# Nanobody design against a Flavobacteriales coiled-coil protein

A phenylalanine ends the chain of this coiled coil domain-containing protein from Flavobacteriales, placing an aromatic ring beside helices lined with charged and aliphatic side chains. Nothing here is measured: the structures and the effects on binding are all computed predictions.

Target sequence: MDTNELKQKFQEQIENTKKELEILKGKAEELSGDAKAELEEKSKLLEEKLEEAEGKWDEIKDLAEDKLDDLKSDLSEFWDSAKSKLDDLF

Starting nanobody: QVQLQESGGGLVQPGGSLRLSCAASGSIISAFLFGWYRQPPGKQREWVATIVGGRSTLYADSVKGRFAISRDNAKNTVYLQMNDLKPEDTAVYYCNARTIDGESWGQGTQVTVSS

The two are predicted to dock like this:
Amino acid sequence: MDTNELKQKFQEQIENTKKELEILKGKAEELSGDAKAELEEKSKLLEEKLEEAEGKWDEIKDLAEDKLDDLKSDLSEFWDSAKSKLDDLF
Amino acid sequence: QVQLQESGGGLVQPGGSLRLSCAASGSIISAFLFGWYRQPPGKQREWVATIVGGRSTLYADSVKGRFAISRDNAKNTVYLQMNDLKPEDTAVYYCNARTIDGESWGQGTQVTVSS
């Protein structure tokens, strides 16, 4: 995976997570009681993942290509971990 | 957008069971929420059940313990198993999907619970 593909995947994950959070919040507004509370808890966890991804994006978005190449393995591990954590939430 | 088609509705006696199916066009793996709603005669549409992602399920209080939502990714289908049906479960049942690309509704399937 080249550097531009890695950046594109990070940005796509952030955008998708924002949309999923909107979907969860919208659904929670339709609900009440225990179902609402459970969905709000999952929304909070997803928001935390969004903040992690945004933080990582801020670190890498303006890096020169040679610095991104030095970080490729760490970014791939972060990406794989984030996807696994998202799958575990649901 | 995912296109949805419900089936499995019909006439059933109180205490009976039905399984509704919701067949989707395209892969349902990308759908973040699948849900079932129902519209009883003369009433507004109400939420019944939702599956979030692959395994997290939520139910309206009126159907807990009697209904079960599930998905089968290989068959590209979401199900609603309805047990111990009651006259108040009579409604048109609608399948709903919410994806990051938008929301889709099925056309509905009639469930009638009557002696």

Numbering runs sequentially along each chain, without an antibody scheme. Initially, the binder's CDR1 lies over target Glu20, Ile23, Leu24 and Lys27 and reaches the terminal Phe90. CDR2 meets target Ala35, Glu38, Leu39, Asp88 and Phe90, while CDR3 spans target Asn16 to Glu30. Framework Tyr37 and Trp47 also contact target Lys27. Each variant is made from, and compared with, the parent sequence, meaning the best design so far.

## 1. F32Y and R98D

Binder Phe32 rests against target Glu20, Ile23, Leu24 and Phe90. Binder Arg98 touches target Ile23 and pairs with Glu30, close to the like-charged Lys27. The variant is predicted to bind far worse. The model cannot place it reliably, so contacts cannot show whether the added hydroxyl or the reversed charge is responsible.

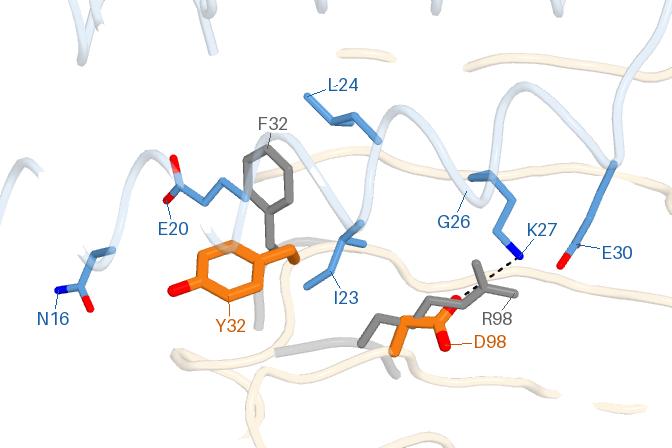
F32Y and R98D, with old side chains gray, new ones orange and target residues, including Ile23, Lys27 and Glu30, blue. Only one of the repeated predictions is pictured each time, with dashes for its possible hydrogen bonds; the text counts only contacts that most of the models share.

## 2. I100M

In CDR3, Ile100 leans on target Asn16 and Lys19. Predicted affinity falls with methionine, which keeps Lys19 but trades Asn16 for Glu20. A flexible, unbranched chain may settle less well on this helix.

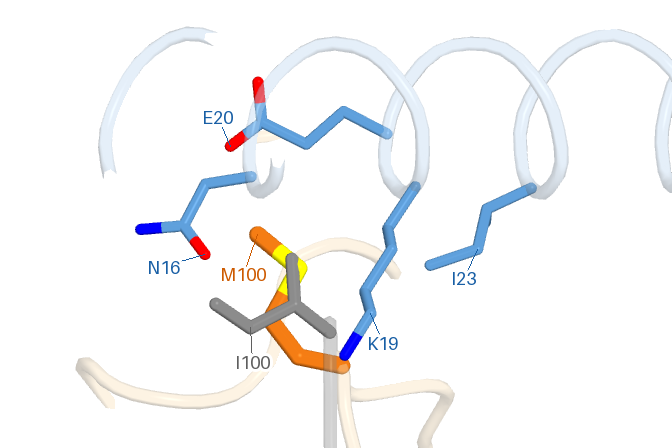
I100M beside target Asn16, Lys19, Glu20 and Ile23.

## 3. F32L and T99S

Binder Phe32 spans target Glu20, Ile23, Leu24 and Phe90, while Thr99 in CDR3 only grazes Ile23. The pair is predicted to boost binding and enters the parent sequence. Leu32 keeps the helix contacts but releases Phe90, and Ser99 stays peripheral. Binder Arg98 loses both its salt bridge to target Glu30 and its proximity to Lys27. Leucine may fit the aliphatic patch better, though this variant alone cannot separate the edits.

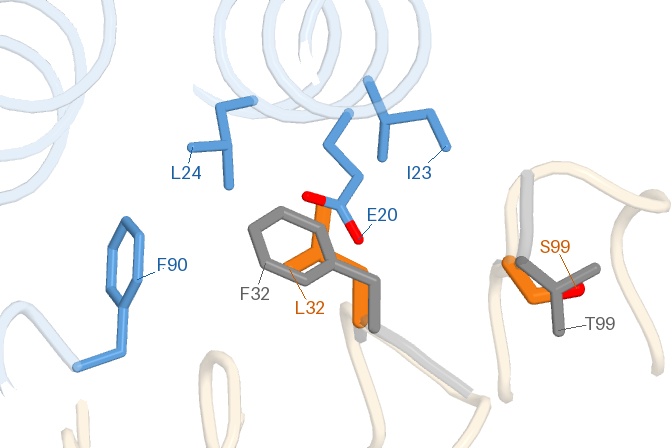
F32L and T99S with target Glu20, Ile23, Leu24 and Phe90.

## 4. S56T

Ser56 in CDR2 sits against target Phe90. Threonine is favored by the calculation and is carried forward. It retains Phe90, meets target Lys42 and hydrogen-bonds to that lysine. Binder Arg55 gains a backbone-to-backbone hydrogen bond with Phe90, and binder Ile100 reaches target Glu20. The added methyl probably helps orient the hydroxyl while filling space.

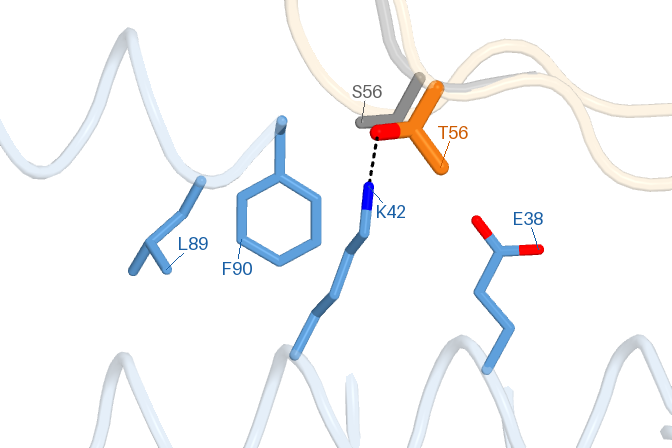
S56T among target Glu38, Lys42, Leu89 and Phe90.

## 5. G53R and I100V

Binder Gly53 skims target Phe90, and binder Ile100 covers target Asn16, Lys19 and Glu20. Predicted affinity is about the same, so the parent sequence stays. Arg53 lies against Phe90 and forms a salt bridge with Glu20, but Val100 loses Asn16, and binder Arg55 loses its backbone bond to Phe90. The gains and losses may cancel.

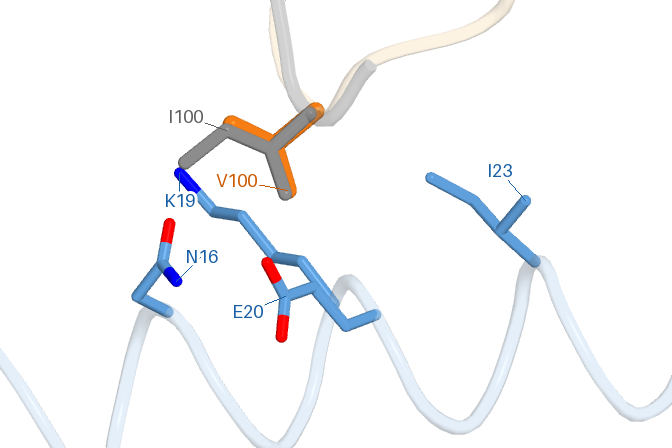
I100V beside target Asn16, Lys19, Glu20 and Ile23.

## 6. L32F

Binder Leu32 contacts target Glu20, Ile23 and Leu24. Restoring phenylalanine is predicted to diminish binding. The ring regains target Phe90, and binder Arg98 again pairs with target Glu30 near Lys27. However, binder Thr56 loses its hydrogen bond to target Lys42, and binder Arg55 rearranges its bonds to the target backbone. This isolates a preference for leucine, perhaps because the ring displaces CDR2.

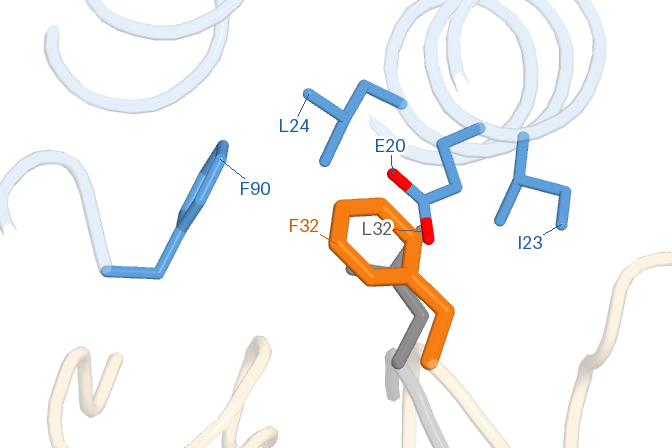
L32F with target Glu20, Ile23, Leu24 and Phe90.

## 7. G54Q and T57K

Gly54 and Thr57 in CDR2 lightly brush target Phe90 and Glu38, respectively. The calculation shows no clear preference, and neither edit is kept. Both new residues remain marginal, and Lys57 forms no salt bridge with Glu38. They probably face mostly into solvent.

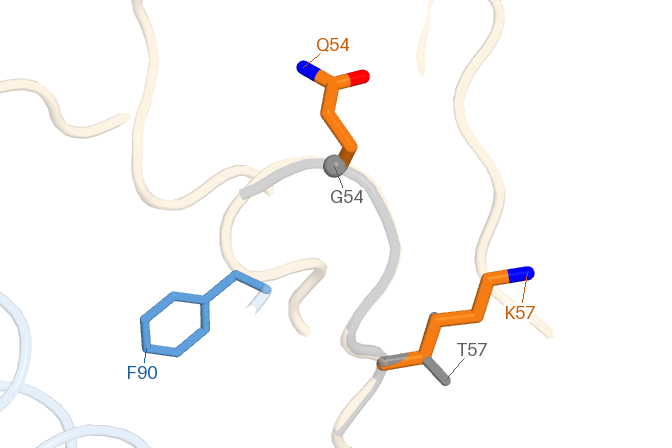
G54Q and T57K with target Phe90.

## 8. L32F and S99N

Binder Leu32 lies on target Glu20, Ile23 and Leu24, and binder Ser99 hardly reaches Ile23. This variant is less likely to bind, by the model. Phe32 gains target Phe90 but loses Ile23, Asn99 stays peripheral, and the hydrogen bond from binder Thr56 to target Lys42 disappears again. Given variant 6, phenylalanine is the likelier cause.

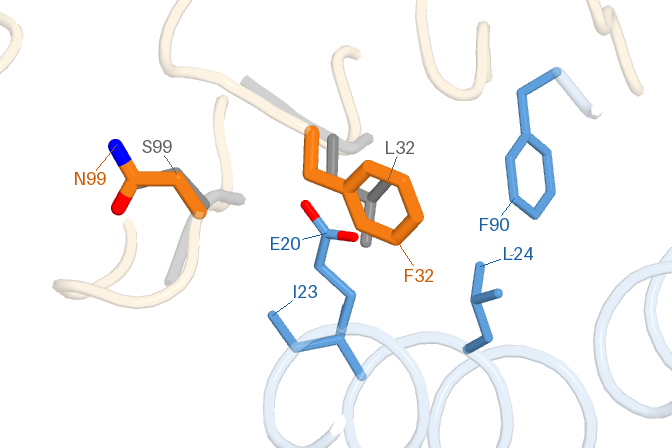
L32F and S99N with target Glu20, Ile23, Leu24 and Phe90.

## 9. V52F

Val52 in CDR2 nestles against target Leu39 and Phe90. Predicted affinity falls sharply. Phe52 keeps both partners and adds target Lys42, but binder Thr56 loses its Lys42 hydrogen bond and its Phe90 contact, while binder Ile100 leaves target Asn16. The ring seems to crowd a space sized for valine.

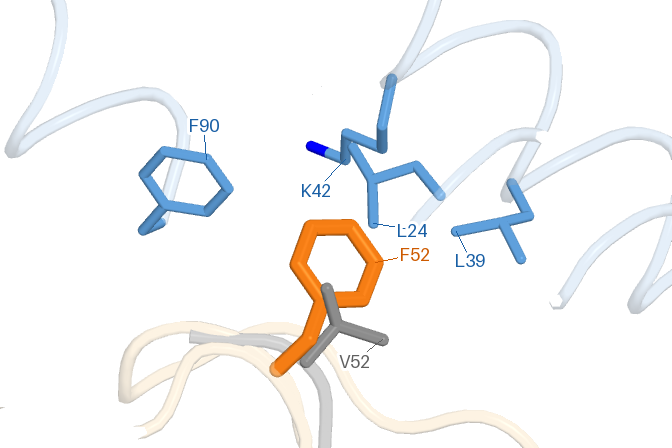
V52F among target Leu24, Leu39, Lys42 and Phe90.

## 10. L32R and L58I

Binder Leu32 covers target Glu20, Ile23 and Leu24, and binder Leu58 covers target Ala35, Glu38 and Leu39. The pair is disfavored by the calculation. Arg32 forms a salt bridge with Glu20 but abandons the nonpolar patch, and Ile58 loses Leu39. Hydrogen bonds to target Lys27, Lys42 and Asp87 also vanish. An exposed charge pair probably cannot repay the lost packing, though either edit could contribute.

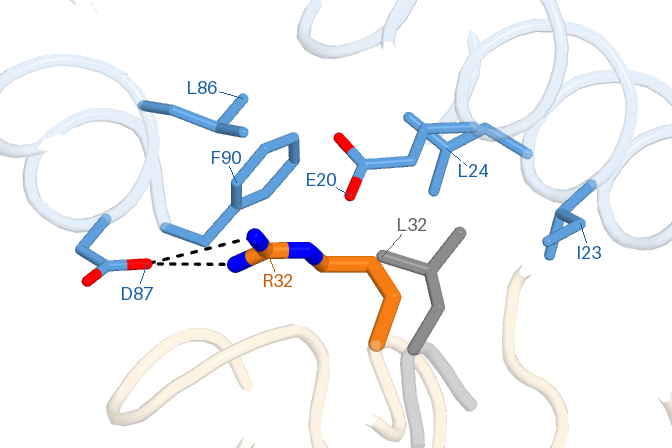
L32R with target Glu20, Ile23, Leu24 and Phe90.

## 11. V52Y and L58Y

Binder Val52 and Leu58 share target Leu39, with the valine also touching target Phe90 and the leucine target Ala35 and Glu38. With tyrosines here, the nanobody is much less likely to bind, by the model. No dependable arrangement of the complex emerges. Crowding at position 52 would fit variant 9, but the effect of L58Y is unresolved.

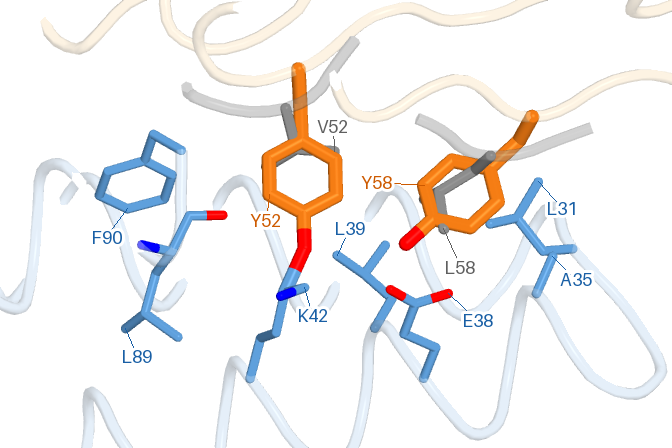
V52Y and L58Y with target Ala35, Glu38, Leu39, Lys42 and Phe90.

## 12. R55H and R98F

Binder Arg55 hydrogen-bonds to the backbone of target Asp87, Asp88 and Phe90, forms a salt bridge with Asp88 and rests on Phe90. Binder Arg98 touches target Ile23. The variant is predicted to bind worse. His55 holds Asp87 and Phe90 but loses Asp88, Phe98 keeps Ile23, and binder Ile100 loses target Glu20. These contacts alone do not identify the costly edit.

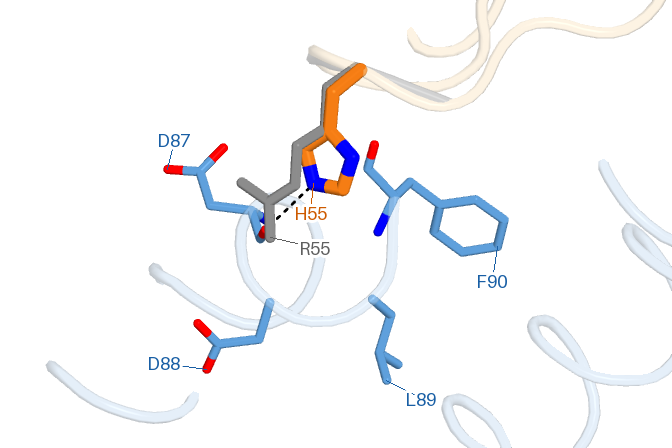
R55H beside target Asp87, Asp88, Leu89 and Phe90.

## 13. R55H and R98A

The edits again replace binder Arg55, on the target's tail, and binder Arg98, on target Ile23. Predicted binding holds roughly level, and the parent sequence stays. His55 keeps only its packing against target Phe90, and Ala98 scarcely reaches the target. Target Lys27 exchanges contacts with binder Trp47 and Thr50 for bonds to binder Asn96 and Glu103. Alongside His55, alanine thus fares better than phenylalanine at position 98, possibly by leaving room for this rearrangement.

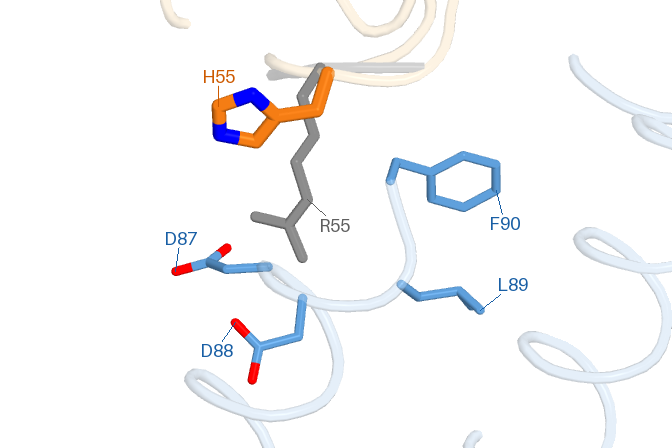
R55H with the target's tail, Asp87 through Phe90.

## 14. T56I

Binder Thr56 touches target Lys42 and Phe90 and hydrogen-bonds to the lysine. Isoleucine is predicted to diminish binding. It preserves the packing but cannot form the hydrogen bond, and the gains at binder Arg55 and Ile100 from variant 4 disappear. Since serine also trails threonine, the position seems to need both a hydroxyl and a branch.

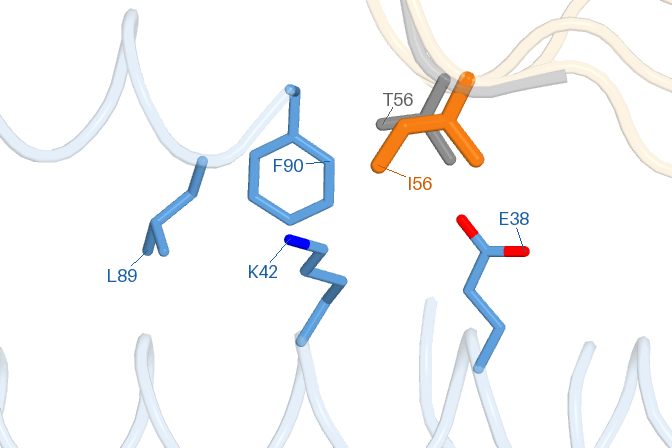
T56I among target Glu38, Lys42, Leu89 and Phe90.

## 15. F34L and R55H

Binder Phe34 has no lasting target contact, whereas binder Arg55 engages target Asp87, Asp88 and Phe90. Predicted affinity rises, and both edits join the parent sequence. His55 lies against Phe90 and hydrogen-bonds to the backbone of Asp88 and Phe90, without a salt bridge. Leu34 remains off the interface and might adjust the loops from within the fold. Neither edit is tested alone, and the contacts do not clearly explain the gain.

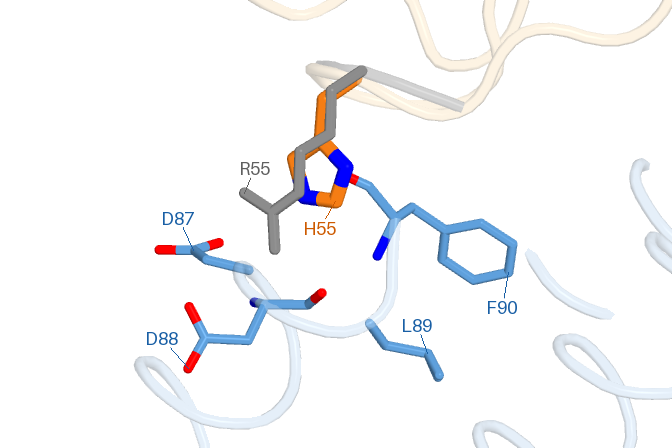
R55H next to target Asp87, Asp88, Leu89 and Phe90.

## 16. L33I and G53W

Binder Leu33 presses against target Ile23 and Lys27, and binder Gly53 just reaches target Phe90. The calculation strongly disfavors the pair and finds no trustworthy placement. Tryptophan may be too bulky and rigid where flexible arginine is tolerated in variant 5, or isoleucine's branching may disturb CDR1.

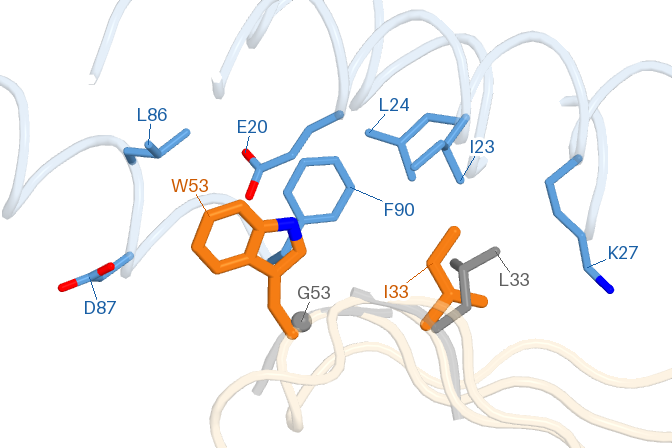
G53W and L33I laid onto the parent sequence's pose, with target Glu20, Ile23, Lys27 and Phe90.

## 17. G54R and D101Y

Binder Gly54 grazes target Phe90, and Asp101 in CDR3 makes no consistent contact. Predicted affinity hardly moves, and the edits are dropped. Arg54 forms a salt bridge with target Asp87, while Tyr101 stays unengaged. Binder His55 loses its bond to target Asp88 and binder Thr56 its packing against target Lys42, perhaps offsetting the new bridge.

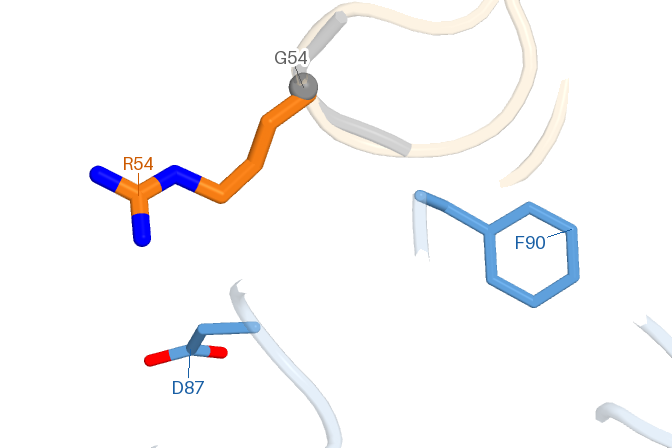
G54R beside target Asp87 and Phe90.

## 18. T50R and T57W

Binder Thr50 rests on and hydrogen-bonds to target Lys27, while binder Thr57 skims target Glu38. These edits are predicted to diminish binding greatly, and the complex is too uncertain for its contacts to be read. Arginine next to Lys27 plausibly brings crowding and charge repulsion, although the tryptophan may also contribute.

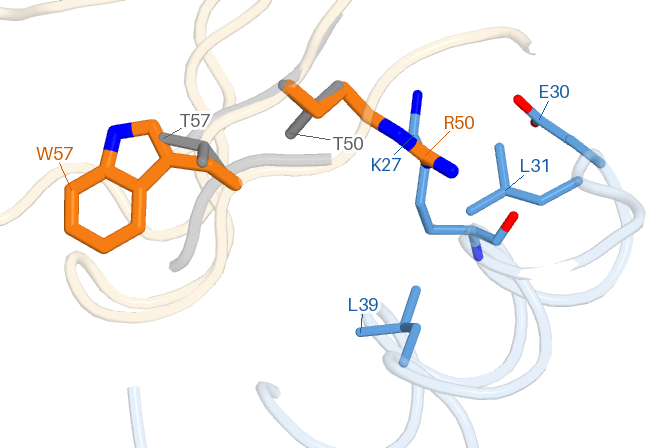
T50R and T57W laid onto the parent sequence's pose, with target Lys27, Glu30, Leu31 and Leu39.

## 19. I29A and S99D

Binder Ile29 has no regular partner on the target, and binder Ser99 only brushes target Ile23. The variant is about as likely to bind, by the model, and is not adopted. Ala29 and Asp99 are just as uninvolved, which probably explains the tolerance.

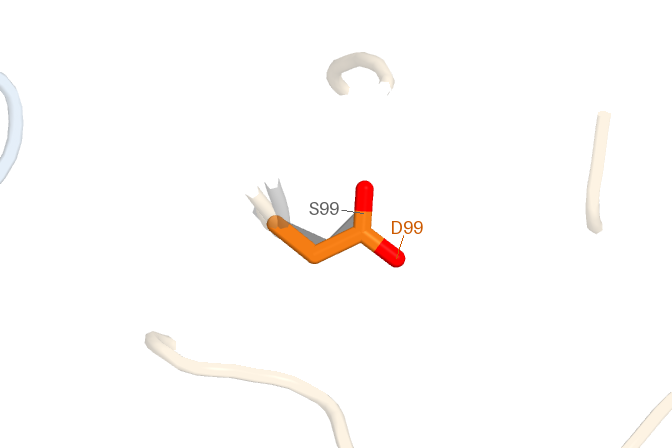
S99D, with no target residue close enough to be drawn.

## The resulting design

The best design overall is variant 15, which carries F32L, F34L, R55H, S56T and T99S. It is predicted to bind far better than the starting nanobody, and its interface is modelled with confidence.

Final sequence: QVQLQESGGGLVQPGGSLRLSCAASGSIISALLLGWYRQPPGKQREWVATIVGGHTTLYADSVKGRFAISRDNAKNTVYLQMNDLKPEDTAVYYCNARSIDGESWGQGTQVTVSS

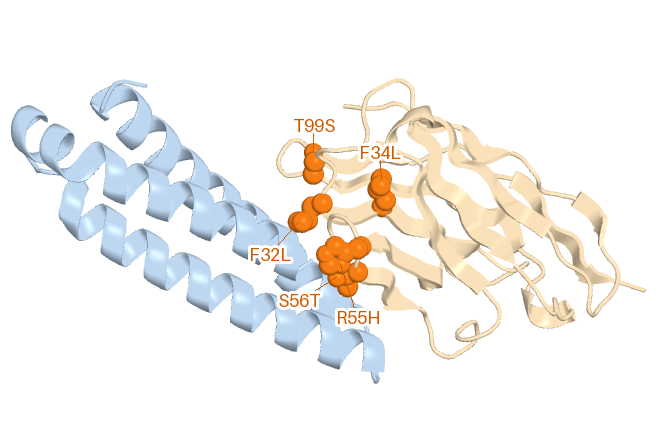
The final complex, with the target pale blue, the binder pale orange and side chains that differ from the start as orange spheres.

## What this target wants from a binder

The predictions favor moderately sized aliphatic side chains on the target's helices. Binder Leu32 covers target Ile23 and Leu24, binder Val52 meets target Leu39 and Phe90, and binder Ile100 lies along target Asn16, Lys19 and Glu20. Binder Leu33 and Leu58 extend this surface, although they are only edited in pairs.

At the target's lysines, the favored design offers hydroxyls: binder Thr56 for Lys42, and binder Thr50 and Tyr37 for Lys27, with framework Trp47 alongside. At the tail, it uses binder His55, in combination with Leu34, to cover target Phe90 and hydrogen-bond to the backbone.

The calculations argue against aromatic residues at binder position 52, phenylalanine at 32, isoleucine at 56 and methionine at 100. Arginine at 50 and tryptophan at 53 are suspect, on paired evidence only. Binder positions 29, 54, 99 and 101 appear tolerant. Variants that add salt bridges bring no predicted gain, so the model favors preserving close packing and well-placed hydrogen bonds over adding charge.